Notebook: a nanobody against a Roadblock/LAMTOR2 domain protein

The target is a Roadblock/LAMTOR2 domain-containing protein from unclassified Amoebophrya.

Target sequence, numbered sequentially: MTDIFTYMDKLVAETDGLRSIAVADRDGVAVLRAPQAANLQMSDLQSEQILTTIFSLTTDQTTKVKLLGNCRSICLMHDDATVLQGNFGPLVITLNAQRQCHIAELTEVLQDLKEVLSQAKEVIAREIDNW

Starting nanobody, also numbered sequentially rather than by an antibody scheme: QVQLVESGGGLVQAGGSLKVSCAASGRSISDYNLAWFRQAPGKEREFVSGIILRDLILYADSVKGRFTISRDNTKNTVSLQMDSLKPEDTAVYYCAATSPERGRFRRPDEYDYWGQGTQVTVSS

Modelled complex:
């Protein structure tokens, strides 16, 4: 079933300012990516791996602050980008967006994507060796 | 083009059940993303439930476990069974449809076709 890949492409196309979505393991190896047809250079892949590693390290450290509970997401506000990251089971979802993209929009996209992924879990498991 | 007409609204006591239905004409509902939205007085229209990407069924958190969406392609209808109703569920319920090429399913502005709405009132 290819509906999840098409859905992710539509999310990127229909969300003003959203550049890309990556769903990756904790080592930063993407298992799903949108846009699917993007010509990725080595620097793009390195950026995805770095961002995923940052999320993993940061959530590992912030979880040690017992009074706050588990860290659910991280927002990185860069000069030319807003990045929103969250967990999905053993995977990390990274939304890469333009600077001016509203965090509320990205949060809604993240929540919607998690809900669709959870219902498409069996299809995703076929595309992911260790799901 | 598709035309949508809701029916089945009414007054019900808290804890009761009600089924609203949406009859489509002009085109088959199997060609669309389908959703129920609701709007309480003074509030914005909010997503309740939908059937997207041909067969994925989604619910707003506030109605999960209480509401059930279903589709009957033979009758060209989509229905919403609402159980364990609460006063907070009081709203006008709208049936909506859009091309399956649309991905932001919670947003009302993503839907091209709308019914007139049916009032559901849940008394305490």
């Amino acid at each position: 079933m290819t509906d999840i890949f098409t859905y992710m492409d539509k999310l990127v196309a229909e969300t003003d300012g959203l550049r890309s979505i990556a769903v990756a393991d904790r080592d930063g190896v993407a298992v799903l990516r949108a846009p699917q047809a993007a010509n990725l250079q080595m620097s793009d892949l390195q950026s995805e791996q770095i961002l995923t590693t940052i999320f993993s390290l940061t959530t590992d450290q912030t979880t040690k602050v017992k009074l706050l509970g588990n860290c659910r997401s991280i927002c990185l506000m860069h000069d030319d980008a807003t990045v929103l990251q969250g967990n999905f089971g053993p995977l990390v979802i990274t939304l890469n967006a333009q600077r001016q993209c509203h965090i509320a929009e990205l949060t809604e996209v993240l929540q919607d994507l998690k809900e669709v992924l959870s219902q498409a879990k069996e299809v995703i498991a076929r595309e992911i060796d260790n799901w | 083009q598709v035309q949508l007409v809701e029916s089945g609204g009414g007054l019900v006591q808290a804890g009761g059940s009600l089924k609203v239905s949406c009859a489509a004409s002009g085109r088959s509902i199997s060609d669309y993303n389908l959703a129920w939205f609701r709007q309480a007085p003074g509030k914005e229209r909010e997503f309740v439930s939908g059937i997207i990407l041909r067969d994925l069924i989604l619910y707003a958190d506030s109605v999960k476990g209480r509401f059930t969406i279903s589709r009957d392609n033979t009758k060209n209808t989509v229905s919403l069974q609402m159980d364990s109703l609460k006063p907070e569920d009081t709203a006008v319920y709208y049936c909506a449809a859009t091309s399956p090429e649309r991905g932001r399913f919670r947003r009302p502005d993503e839907y091209d076709y709308w019914g007139q709405g049916t009032q559901v009132t849940v008394s305490s």

Nothing below was tested at the bench: the structures are computed, and so is every effect on binding.

1. The first candidate carries Glu101Leu, in the binder's CDR3 loop. Relative to the incumbent, which here is the starting design, the mutation seems to disfavor complex formation with the target. Glu101 makes only light contact with the target's Lys10 and Glu14. With Leu101 the model gives no placement reliable enough to read new contacts from. One plausible reason is charge: leucine cannot pair with the positive Lys10 as glutamate can. The incumbent keeps Glu101.

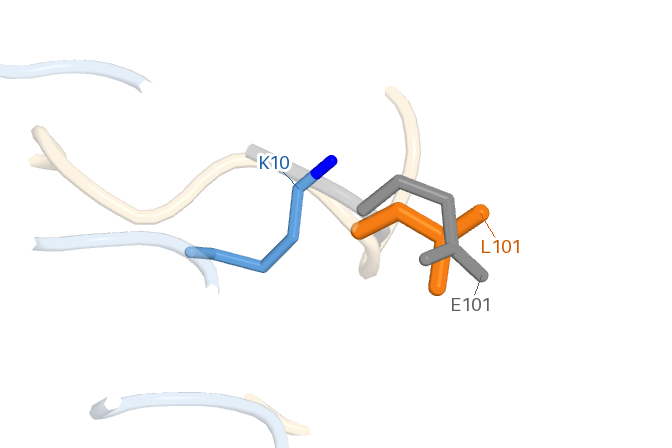
Close-up of Glu101Leu, with the old side chain in gray, the new one in orange and the target's Lys10 in blue. Each close-up shows one of several predicted models, with close polar atoms joined by dashes; some don't hold up in repeat predictions, and the text doesn't count them.

2. This candidate combines Pro100Phe + Phe105Tyr, both in CDR3. If the binder undergoes the pair, its complex with the target is predicted to form about as readily. Pro100 gives up a backbone hydrogen bond to the target's Lys10, and Phe100 finds no lasting contact in its place. At 105, the phenylalanine lies against the target's Tyr7 and Asp112, whereas the tyrosine lies against Asp112 and Val116. Elsewhere, the binder's Leu56 now packs against the target's Ala120, Arg104 against Glu14, and Arg107 forms a salt bridge with Glu108. Perhaps these gains offset the losses, but the two mutations cannot be judged separately. Neither is carried forward.

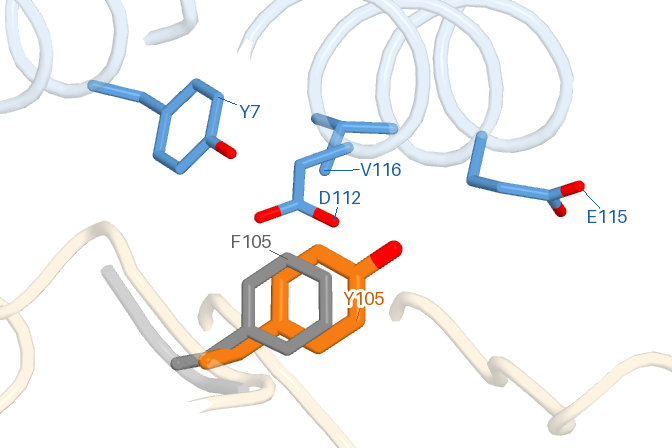
Close-up of Phe105Tyr with the target's Tyr7, Asp112, Glu115 and Val116.

3. The next candidate is Gly103Met, in the middle of CDR3. Looking at this mutation, the predicted binding verdict is unfavorable. Gly103 has no side chain, and what it offers is its backbone, which hydrogen-bonds to the target's Tyr7 and Glu14. Methionine puts a long, flexible, greasy chain at this spot, and the modelled complex is no longer trustworthy in detail. The likely difficulty is size, since a bulkier residue must find room where glycine needs none. Gly103 stays in the incumbent.

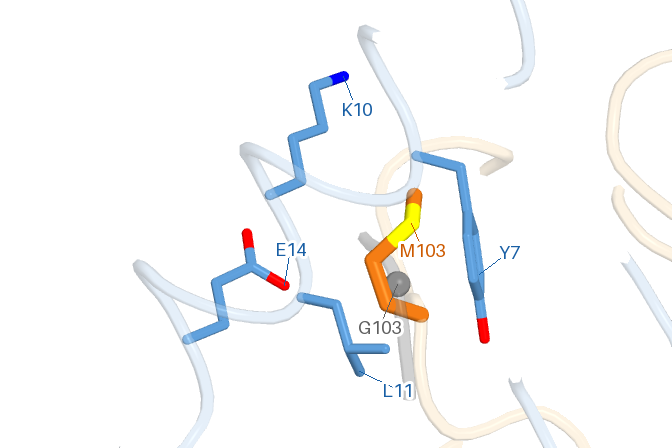
Close-up of Gly103Met with the target's Tyr7, Lys10, Leu11 and Glu14.

4. Here the mutation is Arg107Lys, towards the end of CDR3. Probably, it leaves the binder holding the target less tightly, according to the prediction. Arg107 forms a salt bridge with the target's Glu105. Lysine is also positively charged, yet its position in the complex cannot be modelled with confidence. Charge alone therefore seems not to be enough. Arginine's broader, flatter charged group may suit this acidic patch better than lysine's compact one, though the contacts do not prove it. The incumbent retains Arg107.

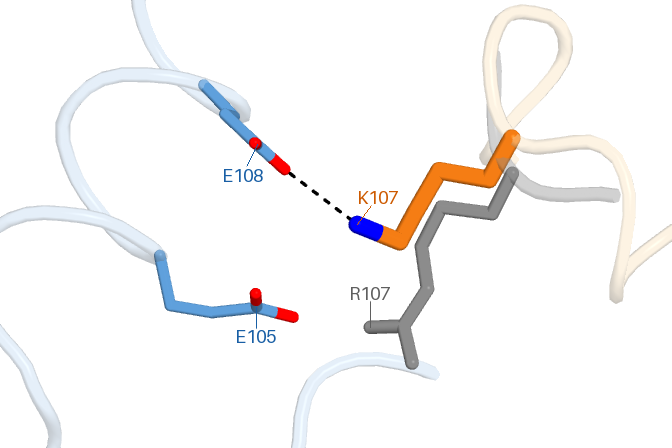
Close-up of Arg107Lys with the target's Glu105 and Glu108.

5. This candidate tests Arg104His, also in CDR3. Relative to the incumbent, the mutation seems to disfavor complex formation with the target. Arg104 is the busiest residue of the loop: it forms salt bridges with the target's Glu105 and Glu108, hydrogen-bonds to Thr15, packs against Val109, and uses its backbone to hydrogen-bond to Glu14. For His104 no dependable set of contacts emerges. Histidine is shorter and mostly uncharged at neutral pH, so it is probably a poor stand-in between two glutamates. Arg104 remains.

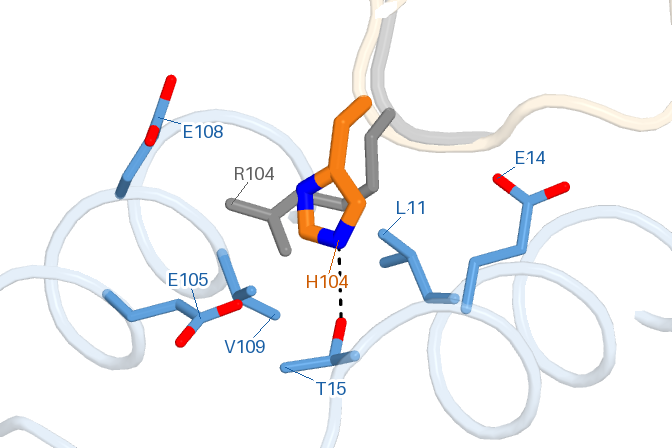
Close-up of Arg104His with the target's Leu11, Glu14, Thr15, Glu105, Glu108 and Val109.

6. Position 103 comes up again, now as Gly103Gln. If the binder undergoes this mutation, its complex with the target is predicted to form less readily. The glycine it replaces still hydrogen-bonds through its backbone to the target's Tyr7 and Glu14. Glutamine is about as long as methionine but polar, and its modelled pose is equally uncertain. A long side chain appears unwelcome here whether it is greasy or polar, which is consistent with limited space. The incumbent goes on with Gly103.

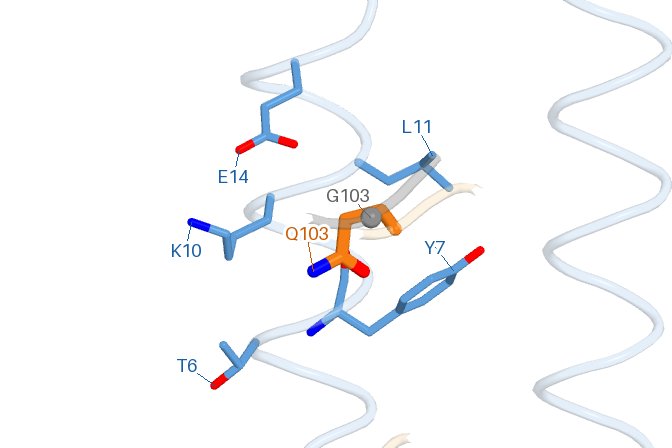
Close-up of Gly103Gln with the target's Thr6, Tyr7, Lys10, Leu11 and Glu14.

7. Two acidic residues change together: Asp55Glu in CDR2 + Glu110Gly in CDR3. Looking at the pair, the predicted binding verdict is unfavorable. In the incumbent, Asp55 sits near the target's Asp3 and Glu110 near the target's Glu14, so both face a like charge. Glutamate at 55 keeps the negative charge, while glycine at 110 removes one. Relieving that second repulsion might be expected to help, but the pair does not show it, and the uncertain pose offers no explanation. Which mutation does the harm cannot be told. Both are dropped.

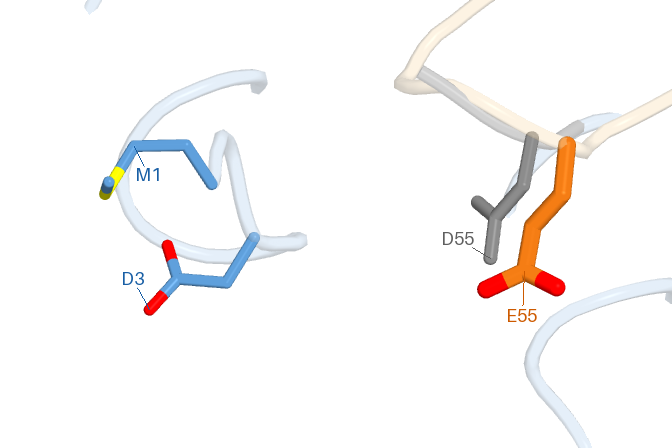
Close-up of Asp55Glu with the target's Met1 and Asp3.

8. The candidate is Leu56Ile, a small change of shape in CDR2. Probably, it leaves the binder holding the target more tightly, again by prediction. Leu56 only grazes the target's Val116, whereas Ile56 packs properly against Val116 and Gln119. In exchange, the backbone hydrogen bond from the binder's Pro100 to the target's Lys10 disappears. Isoleucine has the same number of carbons as leucine but branches nearer the backbone, and that shape may meet the helix surface better. Leu56Ile is carried forward, and the incumbent now has Ile56.

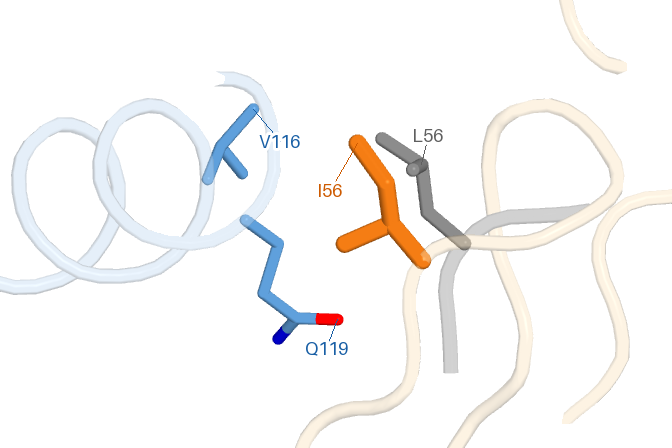
Close-up of Leu56Ile with the target's Val116 and Gln119.

9. On this new background the candidate is Tyr59Leu in CDR2 + Gly103Ile in CDR3. Relative to the incumbent, the pair seems to disfavor complex formation with the target. Residue 59 has no steady contact with the target before or after. Gly103 hydrogen-bonds through its backbone to Glu14 in the incumbent; Ile103 loses that bond but packs against the target's Tyr7, Lys10, Leu11 and Glu14. The binder's Leu53 also gains packing on Val116, and Glu101 a backbone hydrogen bond to Lys10, while Arg104 loses its backbone bond to Glu14. The added contacts do not account for the result, and the fault may lie with either mutation. The incumbent is unchanged.

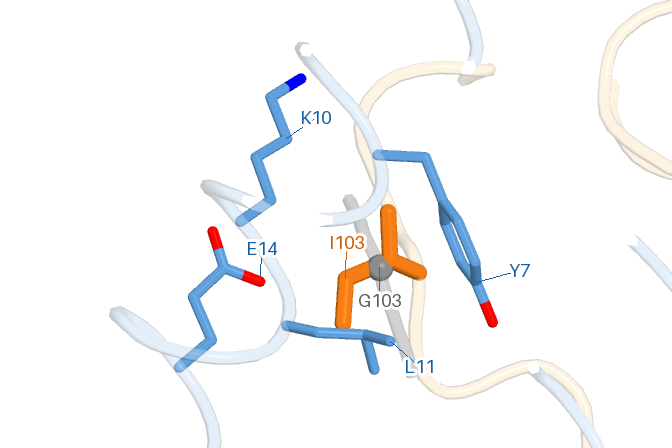
Close-up of Gly103Ile with the target's Tyr7, Lys10, Leu11 and Glu14.

10. Asp55Pro returns to CDR2. If the binder undergoes this mutation, its complex with the target is predicted to form less readily. In the current incumbent, Asp55 makes only a glancing contact with the target's Gln119, so little direct interaction is at stake. Pro55 has no reliably modelled contacts. Proline is rigid and restricts the backbone, so the cost may come from a disturbed loop rather than from a lost contact. Asp55 is kept.

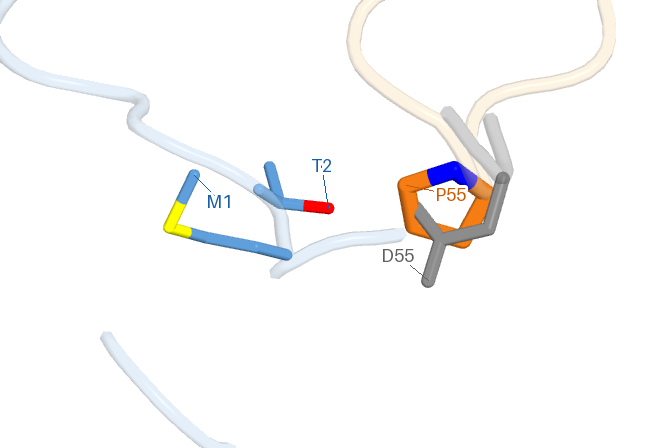
Close-up of Asp55Pro with the target's Met1 and Thr2.

11. This candidate joins Ile52Thr + Leu58Phe, both in CDR2. Looking at the pair, the predicted binding verdict is strongly unfavorable. Ile52 lightly touches the target's Val116, and Leu58 packs against Glu115. Thr52 is smaller and more polar, Phe58 larger and aromatic, and neither can be placed with confidence. A poorer fit along this stretch of the loop is a fair guess, but the drop cannot be divided between the two mutations. The incumbent keeps Ile52 and Leu58.

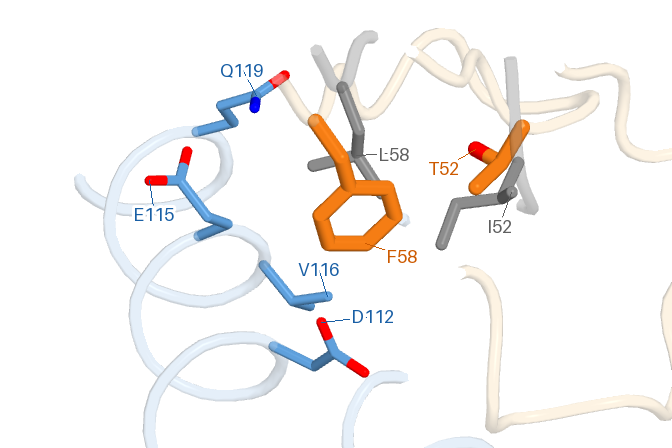
Close-up of Leu58Phe and Ile52Thr with the target's Asp112, Glu115, Val116 and Gln119.

12. Gly103Asn puts a short polar side chain in the middle of CDR3. Probably, it leaves the binder holding the target much less tightly, as far as the prediction goes. The glycine's backbone hydrogen bond to the target's Glu14 is what the incumbent has here, and no trustworthy contact is modelled for Asn103. Asparagine is shorter than glutamine, so length alone is unlikely to be the whole problem. Its polar amide may be poorly matched to the neighboring Tyr7 and Leu11. Gly103 stays.

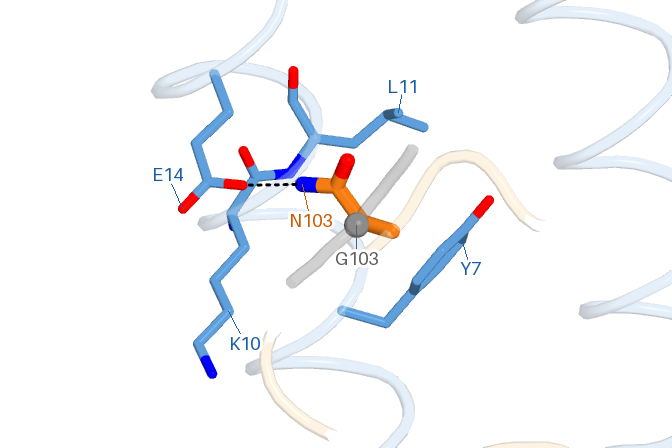
Close-up of Gly103Asn with the target's Tyr7, Lys10, Leu11 and Glu14.

13. The same position now receives Gly103Val. Relative to the incumbent, the mutation seems to favor complex formation with the target. Val103 keeps the backbone hydrogen bond to the target's Glu14 and adds side-chain packing against Tyr7, Lys10, Leu11 and Glu14. The binder's Arg104 loses its own backbone hydrogen bond to Glu14. Valine is compact and nonpolar, so it probably fills the space beside Tyr7 and Leu11 without demanding much room. Gly103Val is carried forward, joining Ile56 in the incumbent.

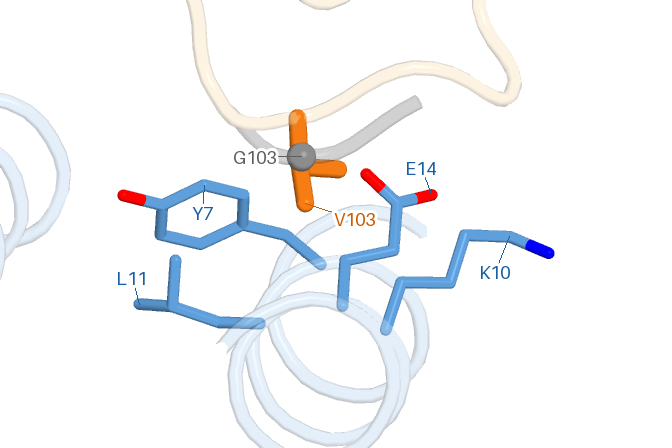
Close-up of Gly103Val with the target's Tyr7, Lys10, Leu11 and Glu14.

14. Two CDR3 side chains are cut back in Phe105Ser + Arg107Gly. If the binder undergoes both, its complex with the target is predicted to form less readily. Phe105 packs against the target's Tyr7, and Arg107 forms a salt bridge with Glu105. Ser105 only brushes Asp112, and Gly107 only brushes Glu108. Arg104 regains its backbone hydrogen bond to Glu14. The likely cost is the loss of an aromatic surface and a positive charge, though their shares cannot be separated. Phe105 and Arg107 remain.

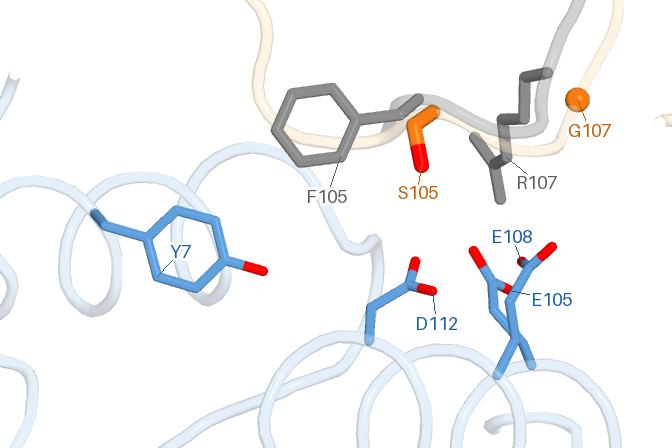
Close-up of Phe105Ser and Arg107Gly with the target's Tyr7, Glu105, Glu108 and Asp112.

15. The candidate is Arg54Trp in CDR2 + Pro100Phe in CDR3. Looking at the pair, the predicted binding verdict is strongly favorable. Neither Arg54 nor Pro100 has a steady contact in the incumbent. Trp54 packs against the target's Met1, Asp3, Ile4, Val116, Ala120 and Val123, while Phe100 only skims Met1. The binder's Leu53 also gains packing on Met1. A broad aromatic ring probably suits this largely nonpolar patch better than a charged chain. Most of the new contact is at 54, but the pair was not split, so the gain belongs to both. Both are carried forward.

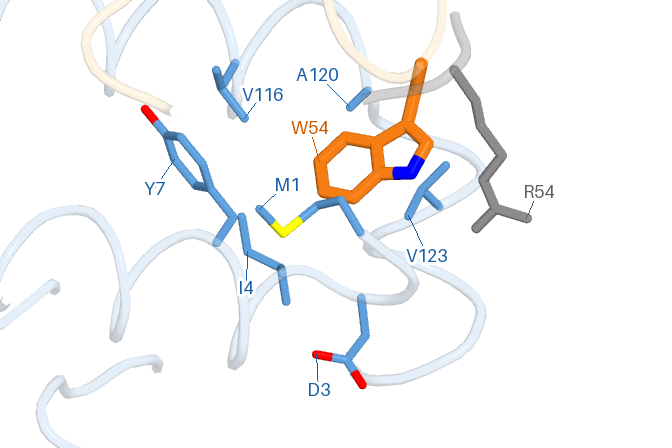
Close-up of Arg54Trp with the target's Met1, Asp3, Ile4, Tyr7, Val116, Ala120 and Val123.

16. Leu58Ile changes the shape of a CDR2 side chain. Probably, it leaves the binder holding the target less tightly, by prediction. Leucine and isoleucine both pack against the target's Glu115, so the contact at 58 looks the same. The visible difference is at the binder's Phe105, which shifts its packing from Tyr7 to Asp112. Whether that shift causes the decline is unclear. Leu58 is retained.

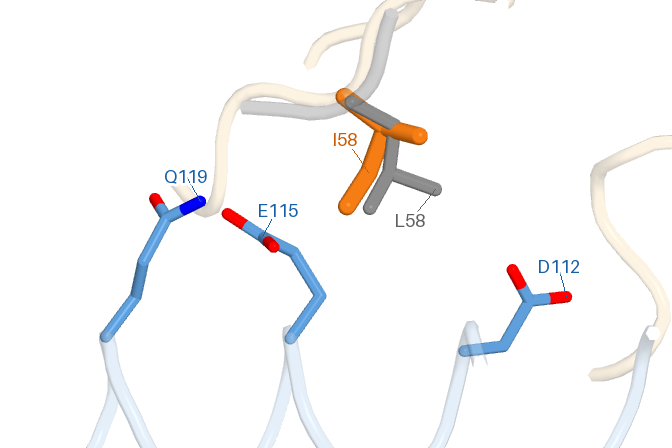
Close-up of Leu58Ile with the target's Asp112, Glu115 and Gln119.

The incumbent at this point is the overall best. It differs from the starting design by Arg54Trp, Leu56Ile, Pro100Phe and Gly103Val, and its predicted advantage over that design is large.

Final sequence: QVQLVESGGGLVQAGGSLKVSCAASGRSISDYNLAWFRQAPGKEREFVSGIILWDIILYADSVKGRFTISRDNTKNTVSLQMDSLKPEDTAVYYCAATSFERVRFRRPDEYDYWGQGTQVTVSS

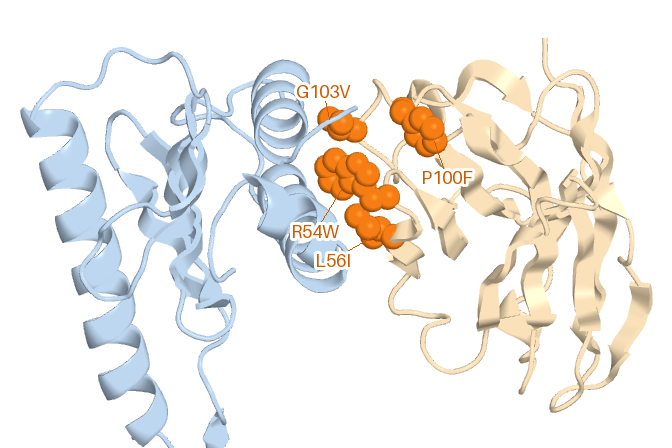
The whole final complex, with the target in pale blue, the binder in pale orange and the side chains that differ from the start as orange spheres.

What this target wants from a binder, as far as the predictions favor anything, is a greasy CDR2 beside a CDR3 that is positively charged around a small nonpolar center. In CDR2, a broad aromatic at 54 covers the patch from Met1 to Val123, although its benefit was seen only together with Phe100. Isoleucine is favored over leucine at 56, where it meets Val116 and Gln119, but leucine over isoleucine at 58, so the two positions are not interchangeable. Asp55 is best left alone: proline is disfavored there, and glutamate did poorly in a pair.

In CDR3, position 103 favors compact, nonpolar valine. Methionine, glutamine and asparagine are all disfavored, and isoleucine remains in doubt because it was tried only alongside Tyr59Leu. Arginine is favored at 104, facing Glu105 and Glu108, and at 107, even though the final model shows no steady contact for Arg107. Glutamate is preferred to leucine at 101, where it finally pairs with Lys10. An aromatic at 105 looks useful against Tyr7 or Asp112; serine there fared badly, but only alongside the loss of Arg107. What to avoid, then, is long or polar side chains at 103, and weakening the arginines that face the target's acidic helix.